Interviewer: This site on a DUF4365 domain-containing protein from Pseudomonadota mixes greasy side chains with acidic ones and exposed backbone. How does a 65-residue minibinder cover the first without stranding polar groups away from water?

The target is: MNTIDDLPQRPSAHDTAEAAETAFRHAINAHELFIVQREDRNDYGTDVQIEARDGKAMTNIRVHVQLKGTKSDGNTDDSISVTVDRTNLNYLLMQPDSIYVCYHLPSKRLLVRYAQDIHRKYEHRSADWLDQKTLTVRFAELFDEEFQRRLNA

The starting binder is: RLERQFRNLRYIAEFALQLKSKKSYKTVFKIFEEMFEDLEKYGASEKLIKETKELYEDFKEKIKQ

The two are predicted to dock like this:
């Protein structure tokens, strides 16, 4: 049966990005702790800026989010490993409170890590990390209500 | 809030010194300007004002090297 093969094929990276964006917006909207101020899709994923709320009040506390999606197999401890461009990490590190959020499509989980934690780990591990083009980053913490409350605090 | 803002500023300044780029230095100076405005606006403690000024002068000295 070849009927699907006879149709135009949509790049899988586009489907992954849409899935991540949908999951992220749903997670943000569920708890009234943040609002999405900007959302820009690019070659690294989706660049999102969120703003912390205090009830109905806007706080002007902005968090820069680099949102990614992945279909890769998870690690045996349920963490996932994702390749990150070092120049993208440098950009995030010049932003206050910046985070990576990764949507794992097979398990339908949003995982999170502070850009600063990635920096600290690689700085300690390798003196030449700034010469690397990419970094392998392990994501283990859920982007859940508890995390959002800590981020809002 | 101001203490969180100070910790972020300190981190960004330290990272900018690691990058050693003029663009990153300009970004840090913009963030310092915003920080000094907020310190005055929200009536920061004398300790935090002093710490911020010390960080600013230290940053200026380090970019000369």
């Amino acid at each position: 049966m070849n009927t699907i093969d006879d149709l135009p094929q949509r790049p899988s990276a586009h489907d992954t990005a849409e899935a991540a964006e949908t999951a992220f917006r749903h997670a943000i909207n569920a708890h009234e702790l943040f609002i999405v101020q900007r959302e820009d899709r690019n070659d690294y994923g989706t660049d999102v800026q969120i703003e912390a709320r205090d009830g109905k009040a806007m706080t002007n506390i902005r968090v820069h989010v680099q949102l990614k999606g992945t279909k890769s197999d998870g690690n045996t401890d349920d963490s996932i490993s994702v390749t990150v461009d070092r120049t993208n990490l440098n950009y995030l590190l010049m932003q206050p409170d910046s985070i990576y959020v990764c949507y794992h499509l097979p398990s339908k989980r949003l995982l999170v890590r502070y850009a600063q934690d990635i920096h600290r780990k690689y700085e300690h591990r390798s003196a030449d990390w700034l010469d690397q083009k990419t970094l392998t980053v392990r994501f283990a913490e859920l982007f859940d209500e508890e995390f959002q409350r800590r981020l809002n605090a | 809030r101001l203490e969180r803002q100070f910790r972020n500023l300190r981190y960004i300044a330290e990272f900018a010194l690691q990058l050693k780029s003029k663009k990153s230095y300009k970004t840090v100076f913009k963030i310092f300007e915003e920080m000094f405005e907020d310190l005055e606006k929200y009536g920061a403690s004398e300790k935090l004002i002093k710490e911020t000024k010390e960080l600013y002068e230290d940053f200026k000295e380090k970019i000369k090297q």

Designer: The binder's first helix lies along the site, and its second meets target M94. Every structure and binding outcome here is computed rather than measured.

Interviewer: Say whether the binder mutation Y11F raises binding.

Designer: It does, in the prediction, and becomes the incumbent, our best design so far. The ring still rests against target L93, Q116 and H119 but loses its hydrogen bond to H119. Perhaps that bond never repays the cost of taking the hydroxyl out of water.

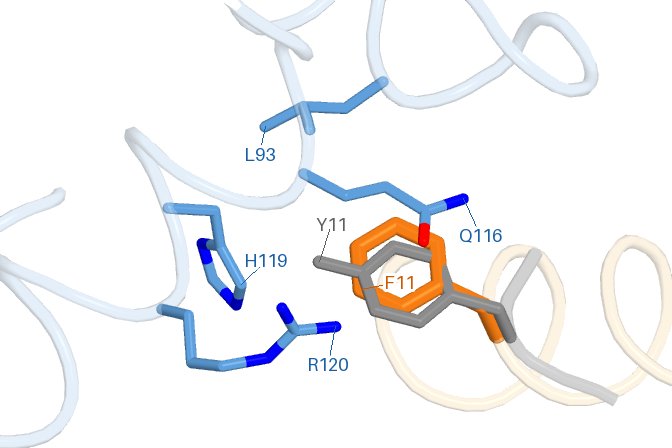
Y11F beside target L93, Q116 and H119, with the old side chain gray, the new one orange and target residues blue. The close-ups each come from a single predicted structure, whose polar contacts are dashed; the discussion ignores those that don't recur across predictions.

Interviewer: How would I31Y change engagement with the target?

Designer: It strengthens predicted engagement and is kept. Isoleucine on the second helix only grazes target M94, whereas the longer tyrosine hydrogen-bonds to its backbone, plausibly adding an anchor.

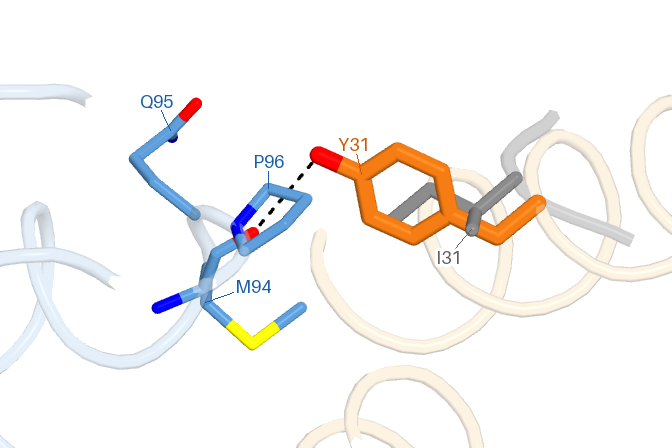
I31Y beside target M94, Q95 and P96.

Interviewer: I'm deciding whether to order F15Q+L19K. Does it bind better or worse than the incumbent?

Designer: Far worse, by prediction. Binder F15 lies against target N90, L93, M94 and H119, and binder L19 against target M94. The variant cannot be placed reliably, so its contacts are unknown. Losing hydrophobic cover is a likely cause, but neither mutation can be singled out.

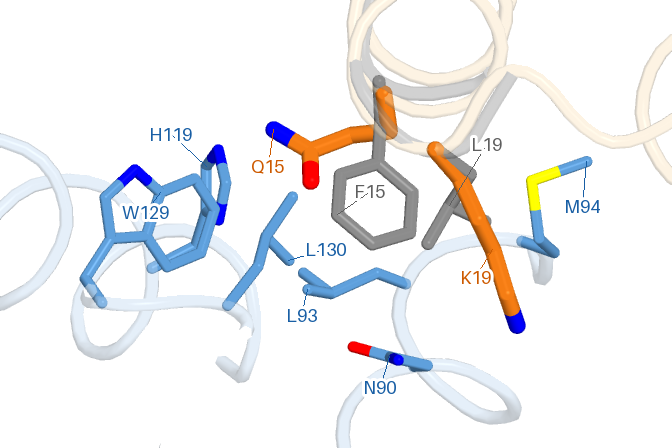
F15Q+L19K laid onto the earlier design's pose, beside target N90, L93, M94 and H119.

Interviewer: Does F15Y alone raise binding?

Designer: It doesn't; predicted binding falls sharply. Tyrosine keeps the old neighbors, reaches target L130 and hydrogen-bonds to target N90. However, binder N8 loses its bond to the backbone of target D97, and binder Q18 leaves target W129. Accommodating the hydroxyl may shift the helix.

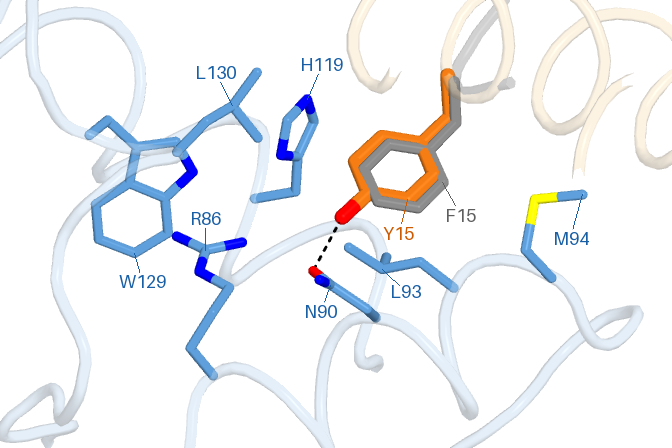
F15Y beside target N90, L93, M94, H119 and L130.

Interviewer: What does S24A+T27Q do to engagement?

Designer: It strengthens modelled engagement, and both mutations carry forward. These second-helix positions touch target M94 before and after, so the contacts don't explain the gain. Both new residues generally favor helices more, which may help.

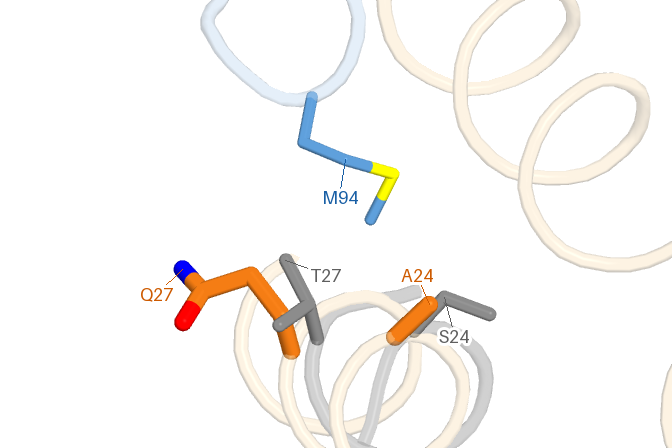
S24A+T27Q beside target M94.

Interviewer: Would F11Y+Y31K bind better or worse than that incumbent?

Designer: Much worse, as computed. Binder Y11 regains its hydrogen bond to target H119 but stops packing against it. Binder K31 still bonds to the backbone of target M94, yet lacks the tyrosine's contact with target P96. Binder R1 picks up target T59, while binder N8 loses its backbone bond. Either mutation could be responsible.

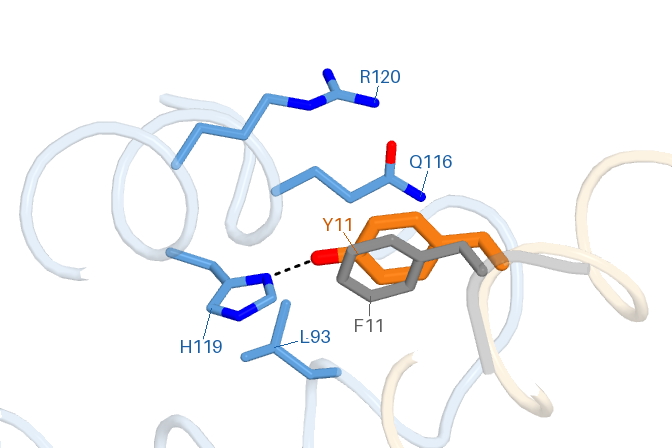
F11Y beside target L93, Q116 and H119.

Interviewer: Say whether Y31I raises binding.

Designer: It doesn't; it lowers predicted binding. The tyrosine's bond to the backbone of target M94 and its contact with target P96 disappear. Binder Q27 now bonds to that backbone, apparently without making up the loss.

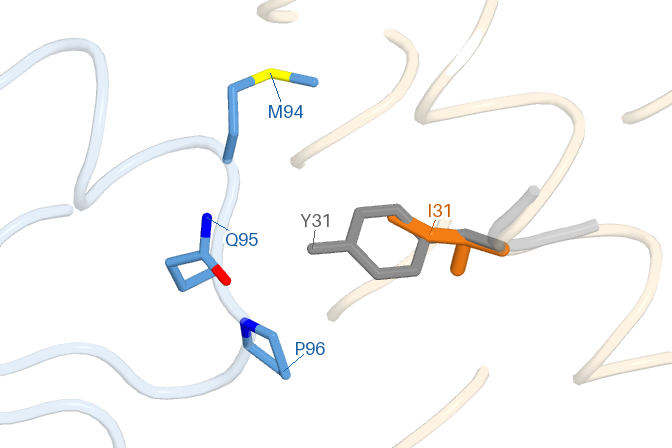
Y31I beside target M94, Q95 and P96.

Interviewer: How would R4K+F15Y change engagement?

Designer: It greatly weakens predicted engagement. Lysine keeps the salt bridge to target D97 but loses arginine's bonds to the backbone of target L151 and A153. Tyrosine bonds to target R86 and N90 and leaves M94, which binder L19 now touches. Binder N8's backbone bond goes, as does binder Q18's bond to target H119. F15Y already fares badly alone, so lysine's share is unclear.

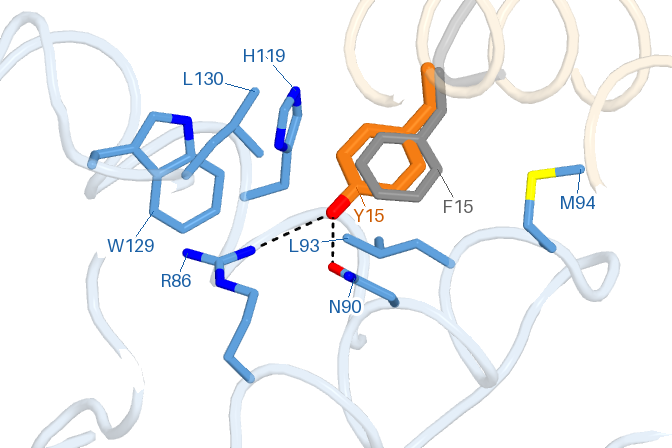
F15Y beside target R86, N90, L93, M94 and H119.

Interviewer: Suppose I order R1N+E14N. Is it better or worse?

Designer: Better; computed binding improves, making this design the incumbent. Binder position 1 only brushes target I61 either way, and binder position 14 has no lasting target contact. The contacts leave this gain unexplained.

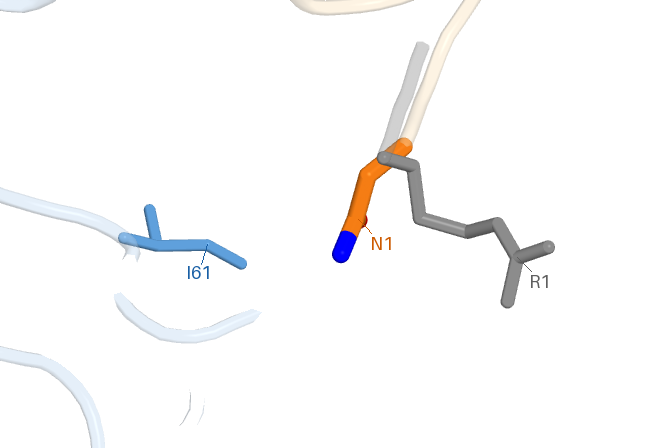
R1N beside target I61.

Interviewer: Does I12V raise binding?

Designer: No, modelled binding drops. Isoleucine spans target M94, Q95 and P96, while valine, one carbon smaller, reaches only M94. Binder L19 gains contact with target M94, but binder N8 loses its backbone bond. Valine probably underfills the space.

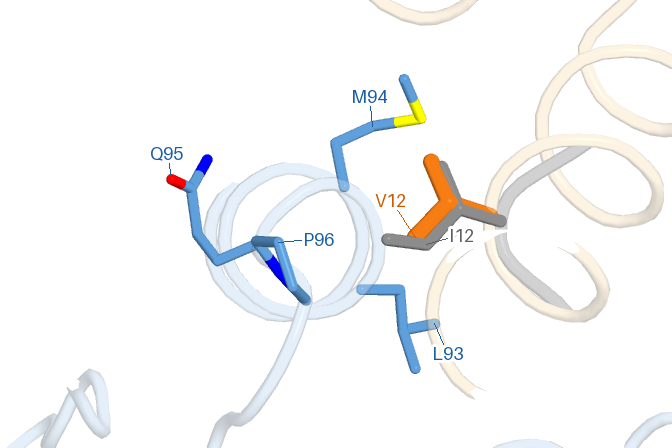
I12V beside target M94, Q95 and P96.

Interviewer: How would E61A affect engagement?

Designer: It leaves predicted engagement about the same, so the incumbent stays. Neither side chain at this third-helix position makes steady contact with the target.

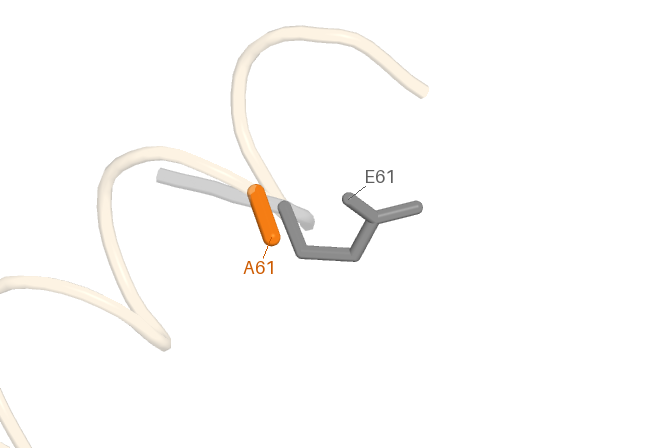
E61A, with no target residue near enough to draw.

Interviewer: Is R4Y better or worse than the incumbent?

Designer: Worse; expected binding drops steeply. Tyrosine touches and hydrogen-bonds to target D97, but the salt bridge and the bonds to the backbone of target L151 and A153 vanish. Binder N8 loses its backbone bond and binder I12 leaves target Q95, though binder L19 gains target M94. Arginine's charge and multiple hydrogen-bond donors seem to suit this spot.

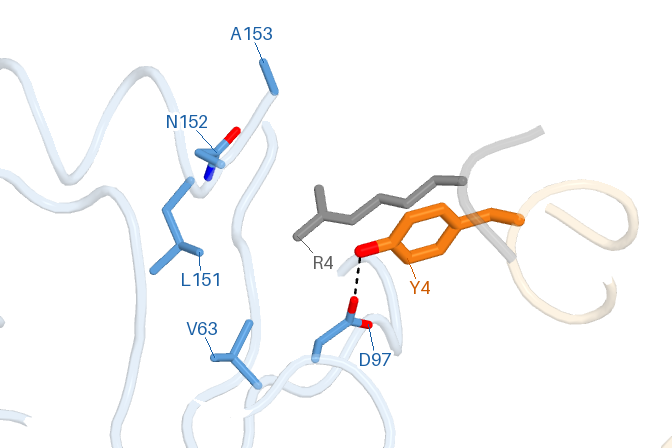
R4Y beside target D97, L151 and A153.

Interviewer: Say whether I12L+Q18I raises binding.

Designer: It doesn't; predicted binding is far lower. Leucine keeps target M94 and P96 but misses Q95. Binder position 18 trades hydrogen bonds to target H119 and E123 for contact with target L130. Again binder L19 gains target M94 and binder N8 loses its backbone bond. Altered branching, lost polar bonds or both could be at fault.

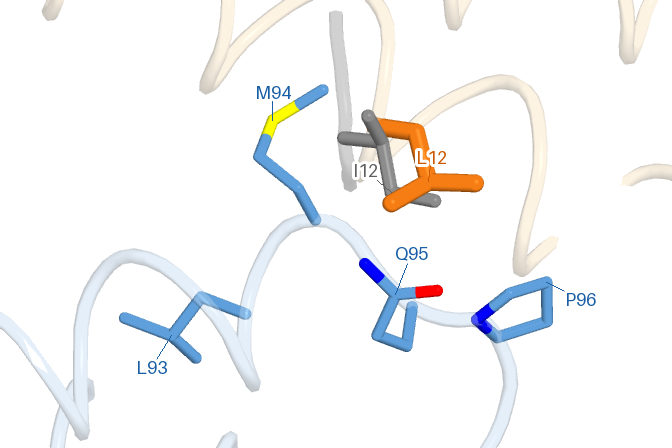
I12L beside target M94, Q95 and P96.

Interviewer: How would A16L change engagement?

Designer: It weakens modelled engagement severely. Leucine touches target M94 as alanine does, but binder A24 and Q27 lose that methionine, and binder I12 loses target Q95. This is despite new contacts from binder R4 to target R150 and L151, and from binder N8 to target Q116. The extra bulk may wedge the second helix away.

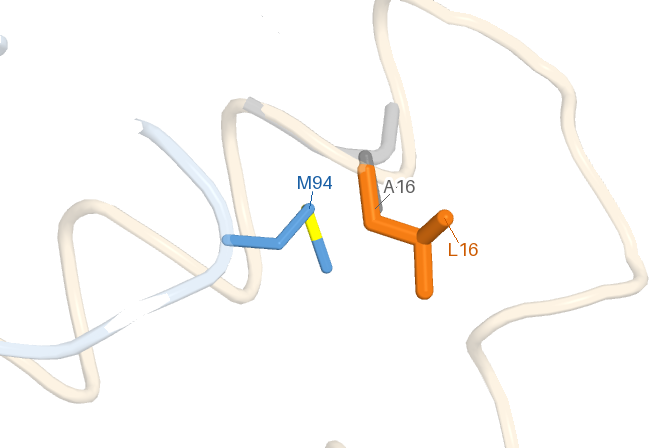
A16L beside target M94.

Interviewer: If I order Q18E, should I expect better or worse binding?

Designer: Neither; the prediction is about the same, and glutamine stays. Glutamate keeps the hydrogen bond to target H119, but the bond to target E123 gives way to neighboring negative charges. The contacts don't explain why that is tolerated.

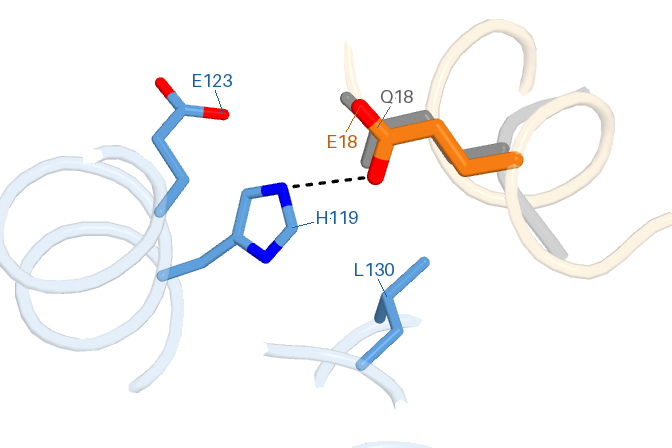
Q18E beside target H119, E123 and L130.

Interviewer: Does N8L raise binding?

Designer: It doesn't; computed binding falls a long way. Leucine still touches target P96 but cannot replace asparagine's hydrogen bonds to the side chain and backbone of target D97. Binder R4 also loses its bond to target L151, and binder I12 leaves target Q95, while binder L19 gains target N90 and M94. Depriving the aspartate of a polar partner is probably costly.

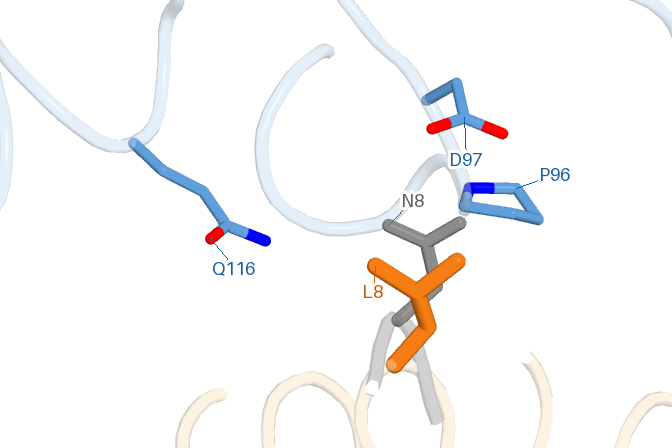
N8L beside target P96, D97 and Q116.

Interviewer: Which design is best overall?

Designer: The one carrying R1N+Y11F+E14N+S24A+T27Q+I31Y. It is predicted to bind far better than the start, with a confidently modelled interface.

Its sequence is: NLERQFRNLRFIANFALQLKSKKAYKQVFKYFEEMFEDLEKYGASEKLIKETKELYEDFKEKIKQ

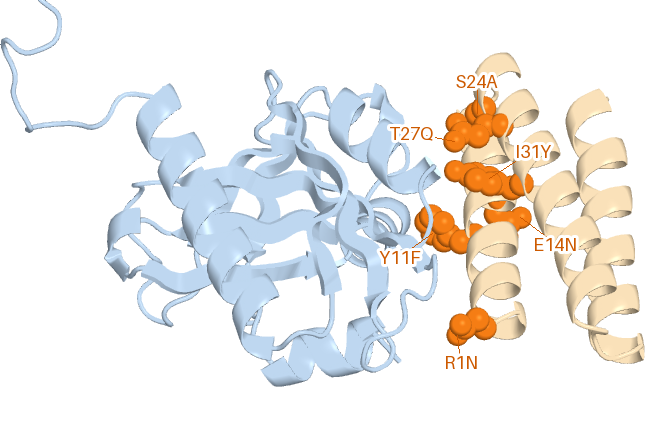
The final complex, with the target pale blue, the binder pale orange and side chains that differ from the start as orange spheres.

Interviewer: What does this target want from a binder?

Designer: The predictions favor a closely fitted hydrophobic center with polar anchors around it. On the binder, phenylalanines at 11 and 15 cover target L93 and H119, isoleucine at 12 spans target M94 through P96, and a small alanine at 16 appears to leave room for binder A24 and Q27 around target M94.

For anchors, they favor binder R4 and N8 at target D97, with the arginine also reaching the backbone of target L151 and A153, and binder Y31 at the backbone of target M94. Binder position 18 accepts glutamine or glutamate beside target H119.

They argue against hydroxyls on the rings at binder positions 11 and 15, a smaller residue at 12, bulk at 16, and giving up the polar contacts at 4, 8 or 31. An added hydrogen bond is no assurance of better predicted binding, especially when existing contacts are lost along with it.